The target is a carrier domain-containing protein from Actinomycetes.

Target sequence: MTTIDTDEIQARVTSFIVDHLLGSESAGELDADSPLLEWGVLNSMNTARLLTFIREELHVSVPPTAITGRHFRSINTITSLVRSLLPTEVASA

Starting binder sequence: SDKERIREIIEVLAKKSGVSAEVIERKLAGVSHREAFGVLDFFLALFPFDGVSVKRKRKFLKEALEYFKNSSPDLVDLVNILAKRLEKKLAAME

Modelled complex:
């Protein structure tokens, strides 16, 4: 099976943030580079919820050394982190 | 593997909390990997946010006690141990 692509990761992370961490009115101002940490969207509780989502739904267990402000700054950086932790495409073998 | 990731997280939390890795491991020995990750991820989420206030971090720790209160006895014990030690460290920073 091919791995989930970056666009799907971003869509699923975005949907989770919008549906579970934001109110619907705030969703119109959100984009992939919005600074979630500075906006307070990701606080400790919401980050724990996000980690659980990533592990349960995206099947990625984020290593503790990667749980940093840099990696969790925005949807784009979260997506990049998740993508980097997924198995590399191995269908070529 | 789950086992390797759980061990890695335990080592990080032991360093940050001052609770020995052995104590954490013992409390997790009888729980599923899913339950272990739930507790471990919860406490890991405290640490990536250097800019989050001590008051907010302490509030998060009190929510942990309520959130996990109906878990198995060993998990409840672990949550209490970790939350108490981390709250003490945070209080010393105020």
């Amino acid at each position: 099976m091919t791995t989930i692509d970056t666009d799907e990761i971003q869509a699923r992370v975005t949907s989770f943030i919008v549906d579970h961490l934001l109110g619907s009115e705030s969703a119109g101002e959100l984009d992939a580079d919005s600074p979630l940490l500075e906006w307070g969207v990701l606080n400790s509780m919401n980050t724990a919820r996000l980690l659980t989502f990533i592990r349960e739904e995206l099947h990625v267990s984020v290593p503790p050394t990667a749980i940093t402000g840099r990696h969790f700054r925005s949807i784009n950086t979260i997506t990049s982190l998740v993508r980097s932790l997924l198995p590399t495409e191995v269908a070529s073998a | 593997s789950d086992k390797e990731r759980i061990r890695e997280i335990i080592e990080v939390l032991a360093k940050k909390s001052g609770v020995s890795a052995e104590v954490i491991e013992r409390k997790l020995a009888g729980v599923s990997h899913r339950e272990a990750f739930g507790v471990l991820d919860f406490f890991l989420a405290l640490f990536p946010f250097d800019g989050v206030s001590v008051k907010r971090k302490r509030k998060f720790l009190k929510e942990a006690l309520e959130y996990f209160k109906n878990s198995s006895p060993d998990l409840v014990d672990l949550v209490n141990i970790l939350a108490k030690r981390l709250e003490k460290k945070l209080a010393a920073m105020e």

Every structure and outcome described here is a computational prediction, and none has been confirmed by experiment.

Round 1 makes the change F60D in helix 4 of the binder, and the result scores far above the starting design. The phenylalanine rests against target S44 and M45. The aspartate gives up M45 but hydrogen-bonds to both the backbone and the side chain of S44. Because S44 lies at the start of a target helix, where backbone amides are often free to bond, a small carboxylate probably suits the spot better than an aromatic ring. Elsewhere, binder V52 comes to rest on target L37, and binder P48 leaves target I67. This variant becomes the working design.

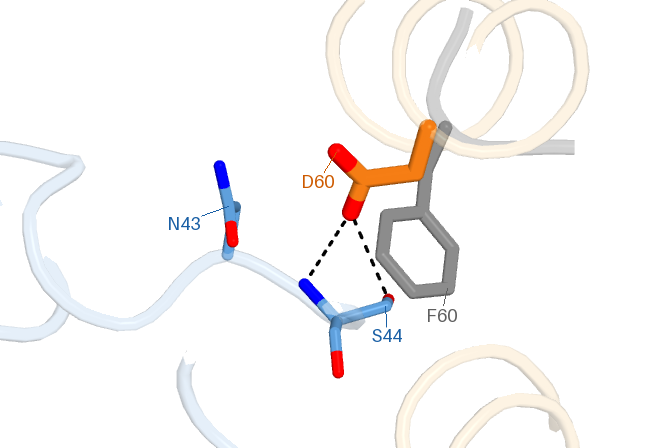
F60D beside target N43 and S44, with the old binder laid onto the new pose; close-ups show the old side chain in gray, the new one in orange and target residues in blue. The close-ups each come from a single predicted structure, whose polar contacts are dashed; the text goes by what most predictions agree on, which may be fewer bonds.

Round 2 tries I9Y in helix 1, which scores above the working design. Isoleucine reaches only target P64. Tyrosine keeps that contact, extends to target I67, and forms hydrogen bonds with R55 and the backbone of V62. The likely advantage is that one side chain serves both the nonpolar and the polar parts of this patch, through its ring and its hydroxyl. Binder R5 also picks up target V62, while binder L44 loses P64. The change is kept.

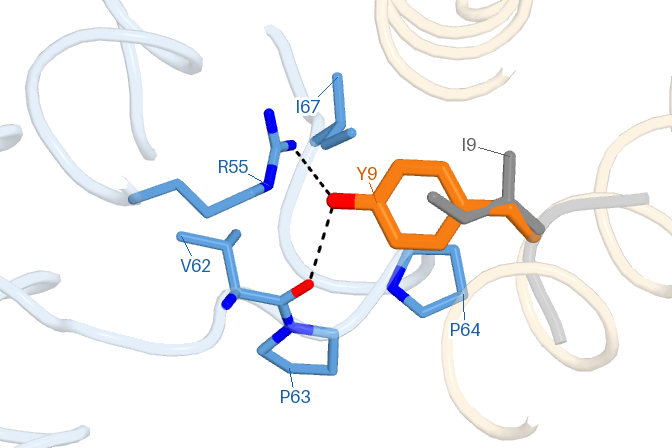
I9Y with target R55, V62, P63, P64 and I67.

In round 3, A45H in helix 3 scores level with the working design. The alanine sits against target S44 and T47. Histidine retains both, reaches N43, and adds hydrogen bonds to S44 and the backbone of target L42. The extra contacts bring no evident benefit, perhaps because they only repay the cost of taking a polar ring out of water. Alanine stays.

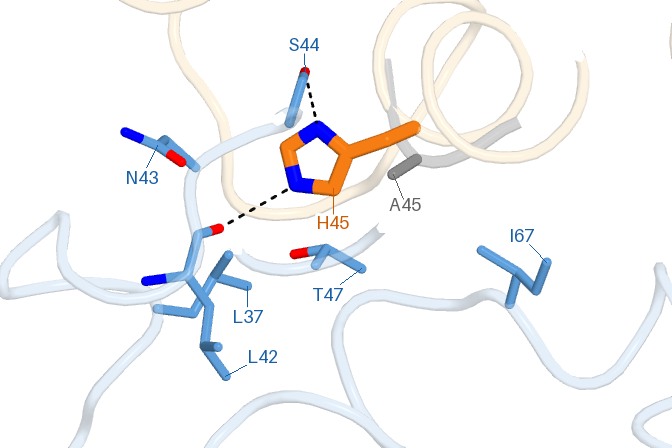
A45H among target L37, L42, N43, S44, T47 and I67.

Round 4 tests A45S at the same position, and the score is again about unchanged. Serine lies against target S44 and T47 as alanine does, and adds a hydrogen bond to S44. Taken with the histidine result, this suggests that the site accepts side chains of quite different sizes without rewarding extra hydrogen bonds. The working design keeps A45.

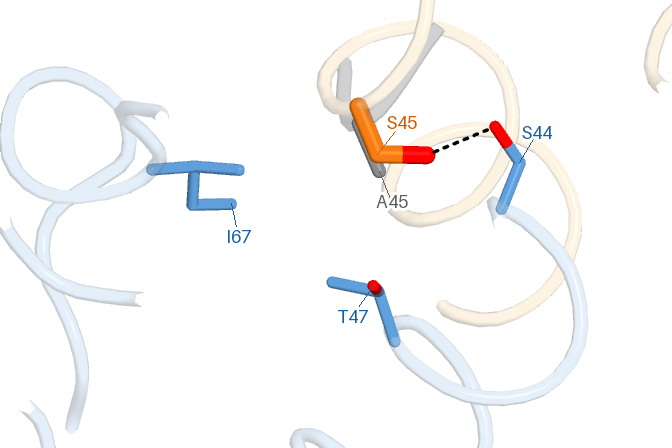
A45S next to target S44, T47 and I67.

With F42V, also in helix 3, round 5 scores above the working design. Phenylalanine contacts target S44 and M45, whereas valine contacts only M45. No new interaction appears, so the contacts alone do not explain the gain. One possibility is that the ring crowds the start of the target helix, and that a compact hydrophobic side chain fits against the methionine more comfortably. V42 is carried forward.

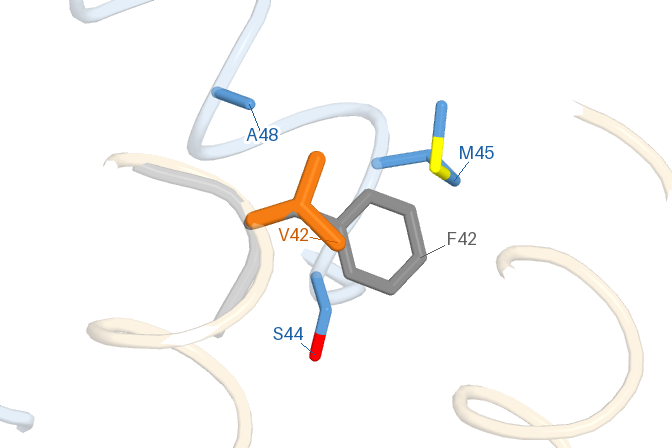
F42V alongside target S44, M45 and A48.

Round 6 introduces D41A in helix 3 and comes out about even with the working design. The aspartate forms a salt bridge with target R55 and lies against A48 and L51. Alanine keeps only the A48 contact, and binder R5 loses its packing against target V62. A salt bridge can look essential in a model, yet this one appears dispensable, possibly because pairing the charges gains little over leaving them in water. The change is not adopted.

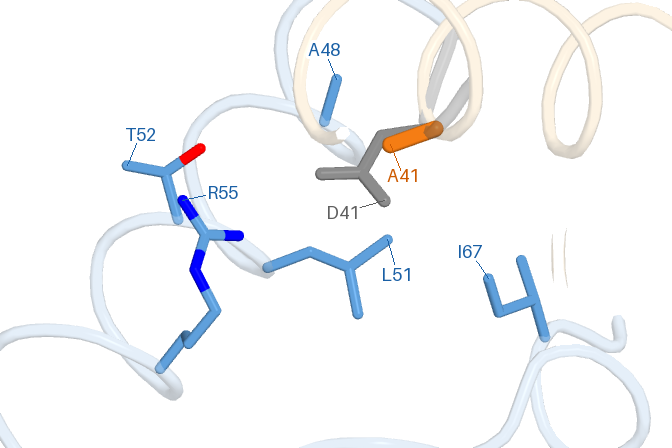
D41A with target A48, L51, T52, R55 and I67.

Round 7 returns to helix 1 with Y9V, and the variant scores below the working design. Valine touches only target P64, giving up I67 and the hydrogen bonds to R55 and the V62 backbone. Binder R5 also loses its hydrogen bond to target S61. Binder L44 regains P64, and binder K57 and the A45 backbone bond to target S44, but these do not make up the difference. Both isoleucine and valine fall short of tyrosine here, which points to a need for its reach, its hydroxyl or both. Y9 remains.

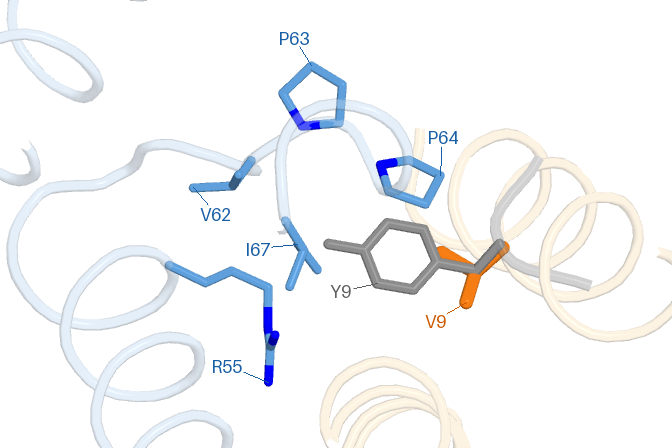
Y9V facing target R55, V62, P63, P64 and I67.

In round 8, R5Q in helix 1 leaves the score essentially where it is. Arginine runs along the target loop at S61, V62 and P63, hydrogen-bonding to S61 and the V62 backbone. The shorter glutamine merely rests on S61, while the backbone of binder A45 gains a hydrogen bond to target S44. The arginine's contacts therefore seem to matter less than their extent suggests. The working design retains R5.

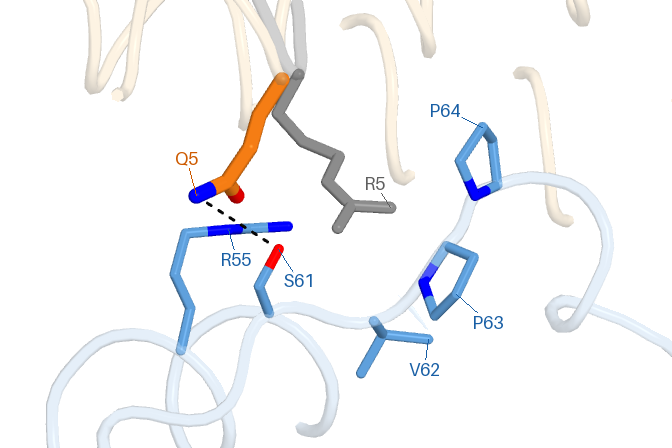
R5Q near target R55, S61, V62, P63 and P64.

Round 9 makes R56L in helix 4, which scores on a par with the working design. Arginine donates a hydrogen bond to the backbone of target L37. A leucine side chain cannot do this, and it only grazes L37 and E38. Elsewhere, binder Y9 adds a contact with target P63. The lost bond appears to contribute little, and the leucine finds no substantial nonpolar contact in exchange. R56 stays.

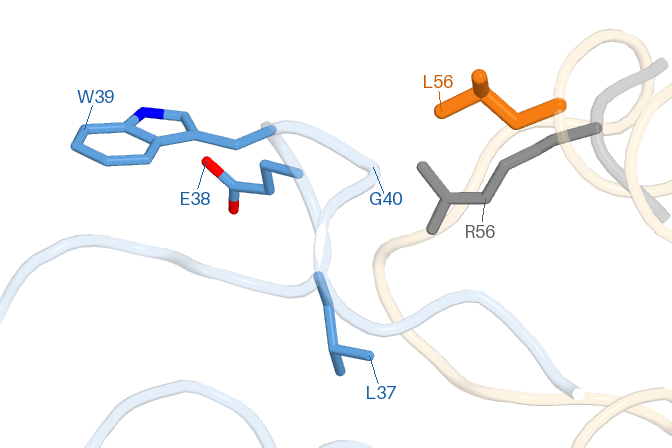
R56L beside target L37, E38, W39 and G40.

Round 10 places D50Q in the binder loop between helices 3 and 4, with no real movement in the score. The aspartate makes only glancing contact with target L37 and G69, and glutamine has no consistent contact at all. The negative charge at this peripheral position seems unimportant to the interface. The change is set aside.

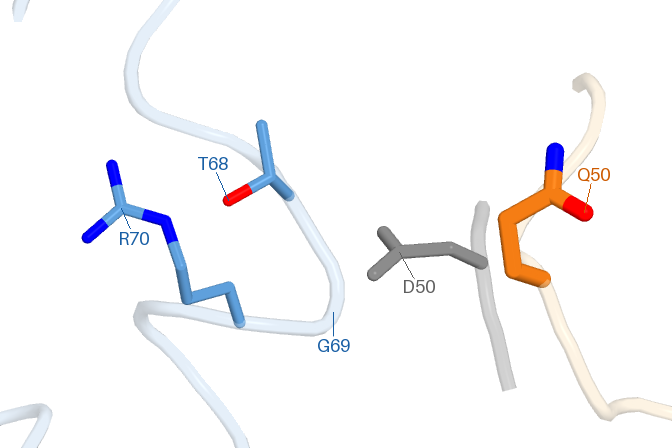
D50Q with target T68, G69 and R70.

D50H, in round 11, likewise scores level with the working design. Histidine brushes target L37 and loses the aspartate's faint contact with G69. Acid, amide and imidazole all fare alike, as would be expected of a side chain that faces mostly solvent. D50 is retained.

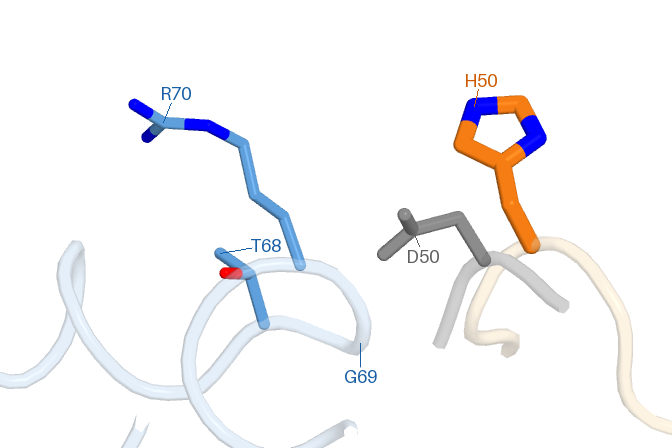
D50H with target T68, G69 and R70.

Round 12 tries E63M in helix 4, and its score roughly matches that of the working design. Glutamate lies at the fringe of target N43 and M45, while the new methionine settles against M45. Pairing flexible nonpolar side chains is chemically reasonable, but this contact may be too exposed to add much. The glutamate stays.

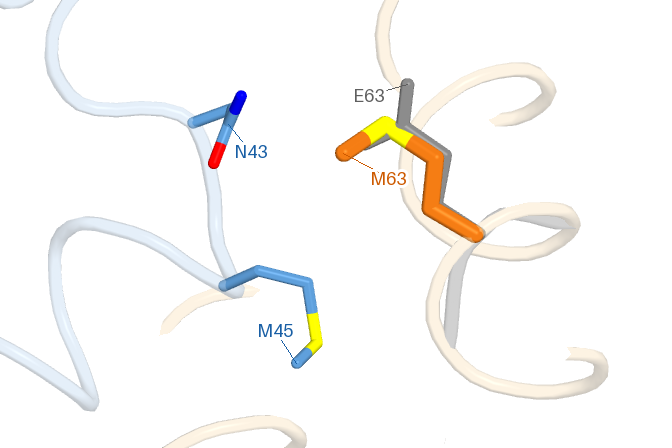
E63M next to target N43 and M45.

Round 13 shortens the same side chain with E63D and scores neither above nor below the working design. Aspartate preserves the charge but lacks even the glutamate's light contact with target N43 and M45. Since neither adding contact nor withdrawing it makes a clear difference, binder position 63 probably carries little of the interface. E63 is left in place.

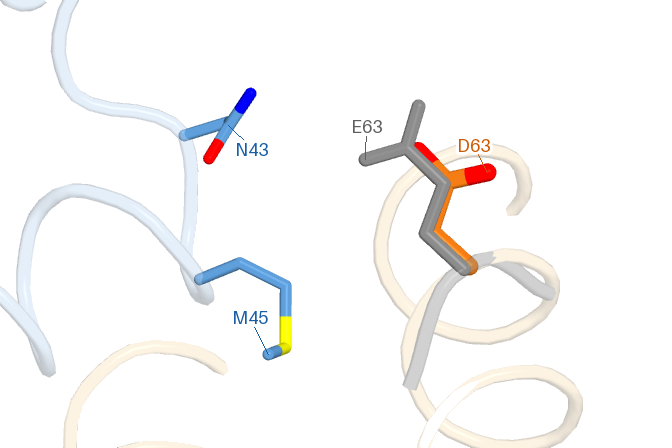
E63D next to target N43 and M45.

In round 14, the helix 1 change R5L scores about the same as the working design. Leucine leans on target S61 but has none of the arginine's hydrogen bonds or its contacts with V62 and P63. Across the interface, binder E63 gains a hydrogen bond to target N43, and binder D60 loses the one to the S44 side chain. As with glutamine, the result suggests that position 5 does not need a positive charge. The change is not taken up.

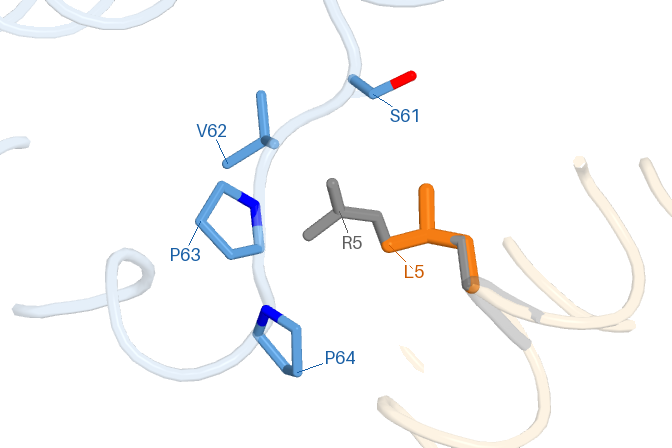
R5L along target S61, V62, P63 and P64.

Round 15 introduces G38F in helix 3, and this variant scores above the working design. Glycine, having no side chain, scarcely reaches target A48. Phenylalanine spreads across M45, A48 and R49 on the face of the target helix. The ring probably fills an open space, covering the methionine, the alanine and the nonpolar stem of the arginine; replacing glycine may also steady the binder's helix. Binder R34 now packs against target E56. Binder D60 loses its hydrogen bond to the side chain of target S44 but keeps the one to the backbone. F38 joins the working design.

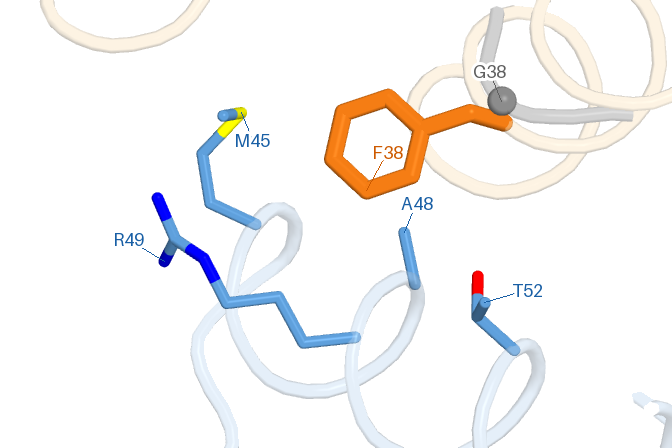
G38F with target M45, A48, R49 and T52.

Round 16 makes the conservative change R56K in helix 4, and the score holds steady. In the working design, arginine hydrogen-bonds to the backbone of target L37 and E38. Lysine keeps the charge but loses those bonds, only skimming L37 and G40. This agrees with the leucine result in suggesting that the bonds are optional. Arginine is kept.

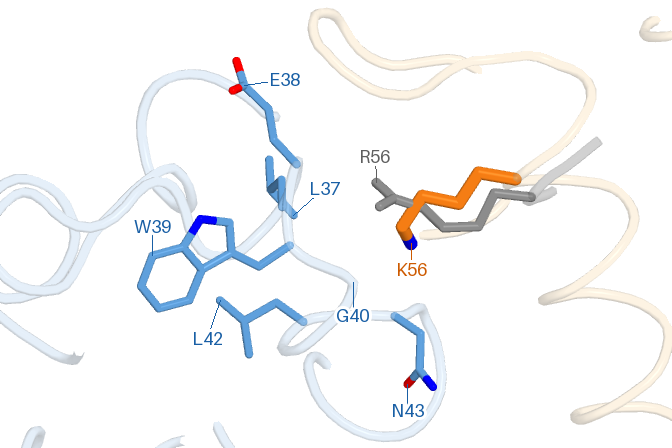
R56K among target L37, E38, W39, G40, L42 and N43.

With R5W in helix 1, round 17 scores even with the working design. Arginine here hydrogen-bonds to target S61 and lies against V62 and P63. Tryptophan also bonds to S61 and covers the whole stretch from S61 to P64. That broader coverage earns nothing evident, so the position seems to tolerate charged, polar, aliphatic and aromatic side chains about equally. R5 stays.

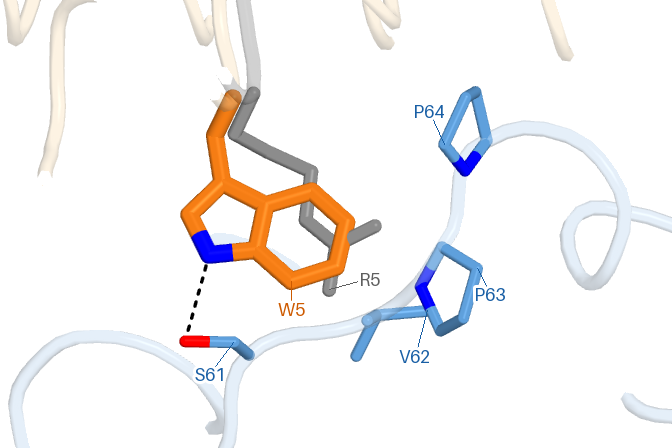
R5W along target S61, V62, P63 and P64.

Round 18 tests L44E in helix 3, which scores level with the working design. Leucine contacts target I67, and glutamate does too, presumably through its methylene groups while the carboxylate stays solvated. Elsewhere, binder R5 gains a hydrogen bond to the backbone of target S61, and binder V42 reaches target A48. Tolerance of a charge suggests that position 44 is only partly buried. The leucine is retained.

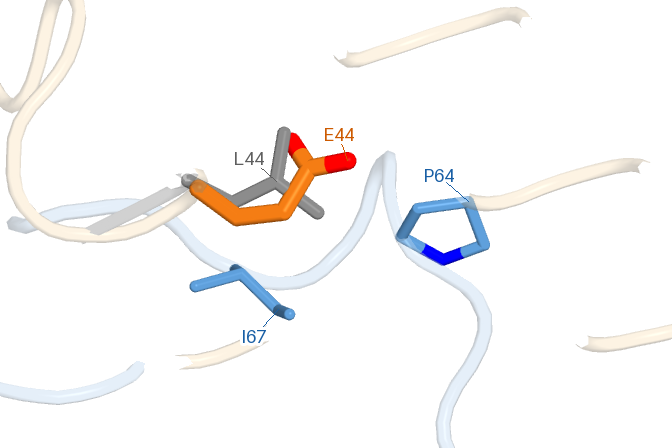
L44E beside target P64 and I67.

The best design of the series combines F60D, I9Y, F42V and G38F. It scores far above the starting design, and its interface is predicted with confidence.

Final binder sequence: SDKERIREYIEVLAKKSGVSAEVIERKLAGVSHREAFFVLDVFLALFPFDGVSVKRKRKDLKEALEYFKNSSPDLVDLVNILAKRLEKKLAAME

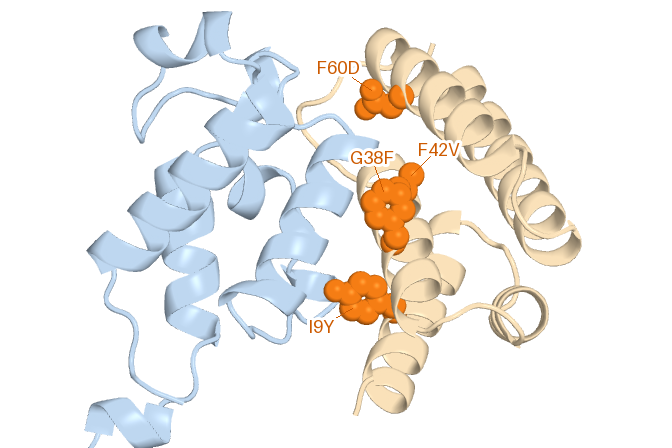
The whole final complex, with the target in pale blue, the binder in pale orange and the side chains that differ from the start as orange spheres.

Against this target, the predictions most strongly favor aspartate over phenylalanine at binder position 60, facing the start of the target helix at S44. Its hydrogen bond to the backbone persists in the best design, while the one to the serine side chain appears expendable. At position 9 they favor tyrosine, which can cover target P64 and I67 while bonding to R55 and the V62 backbone. Along binder helix 3, the placement of hydrophobic bulk seems to matter: an aromatic ring is favored at position 38, over target M45, A48 and R49, and a compact side chain such as valine at position 42, against M45.

Binder F49 on the target surface around L37 and I67, binder E8 and V12 on target P64, and binder R34 and F37 on target E56 and R55 also belong to the modelled interface, though their importance is untested. Binder positions 5, 41, 44, 45, 50, 56 and 63 accept each single change tried without clear gain or loss, so an extra contact there should not be read as tighter predicted binding. The choices the predictions disfavor are phenylalanine at 60 or 42, a short branched aliphatic side chain at 9, and a glycine at 38 that leaves the face of the target helix uncovered.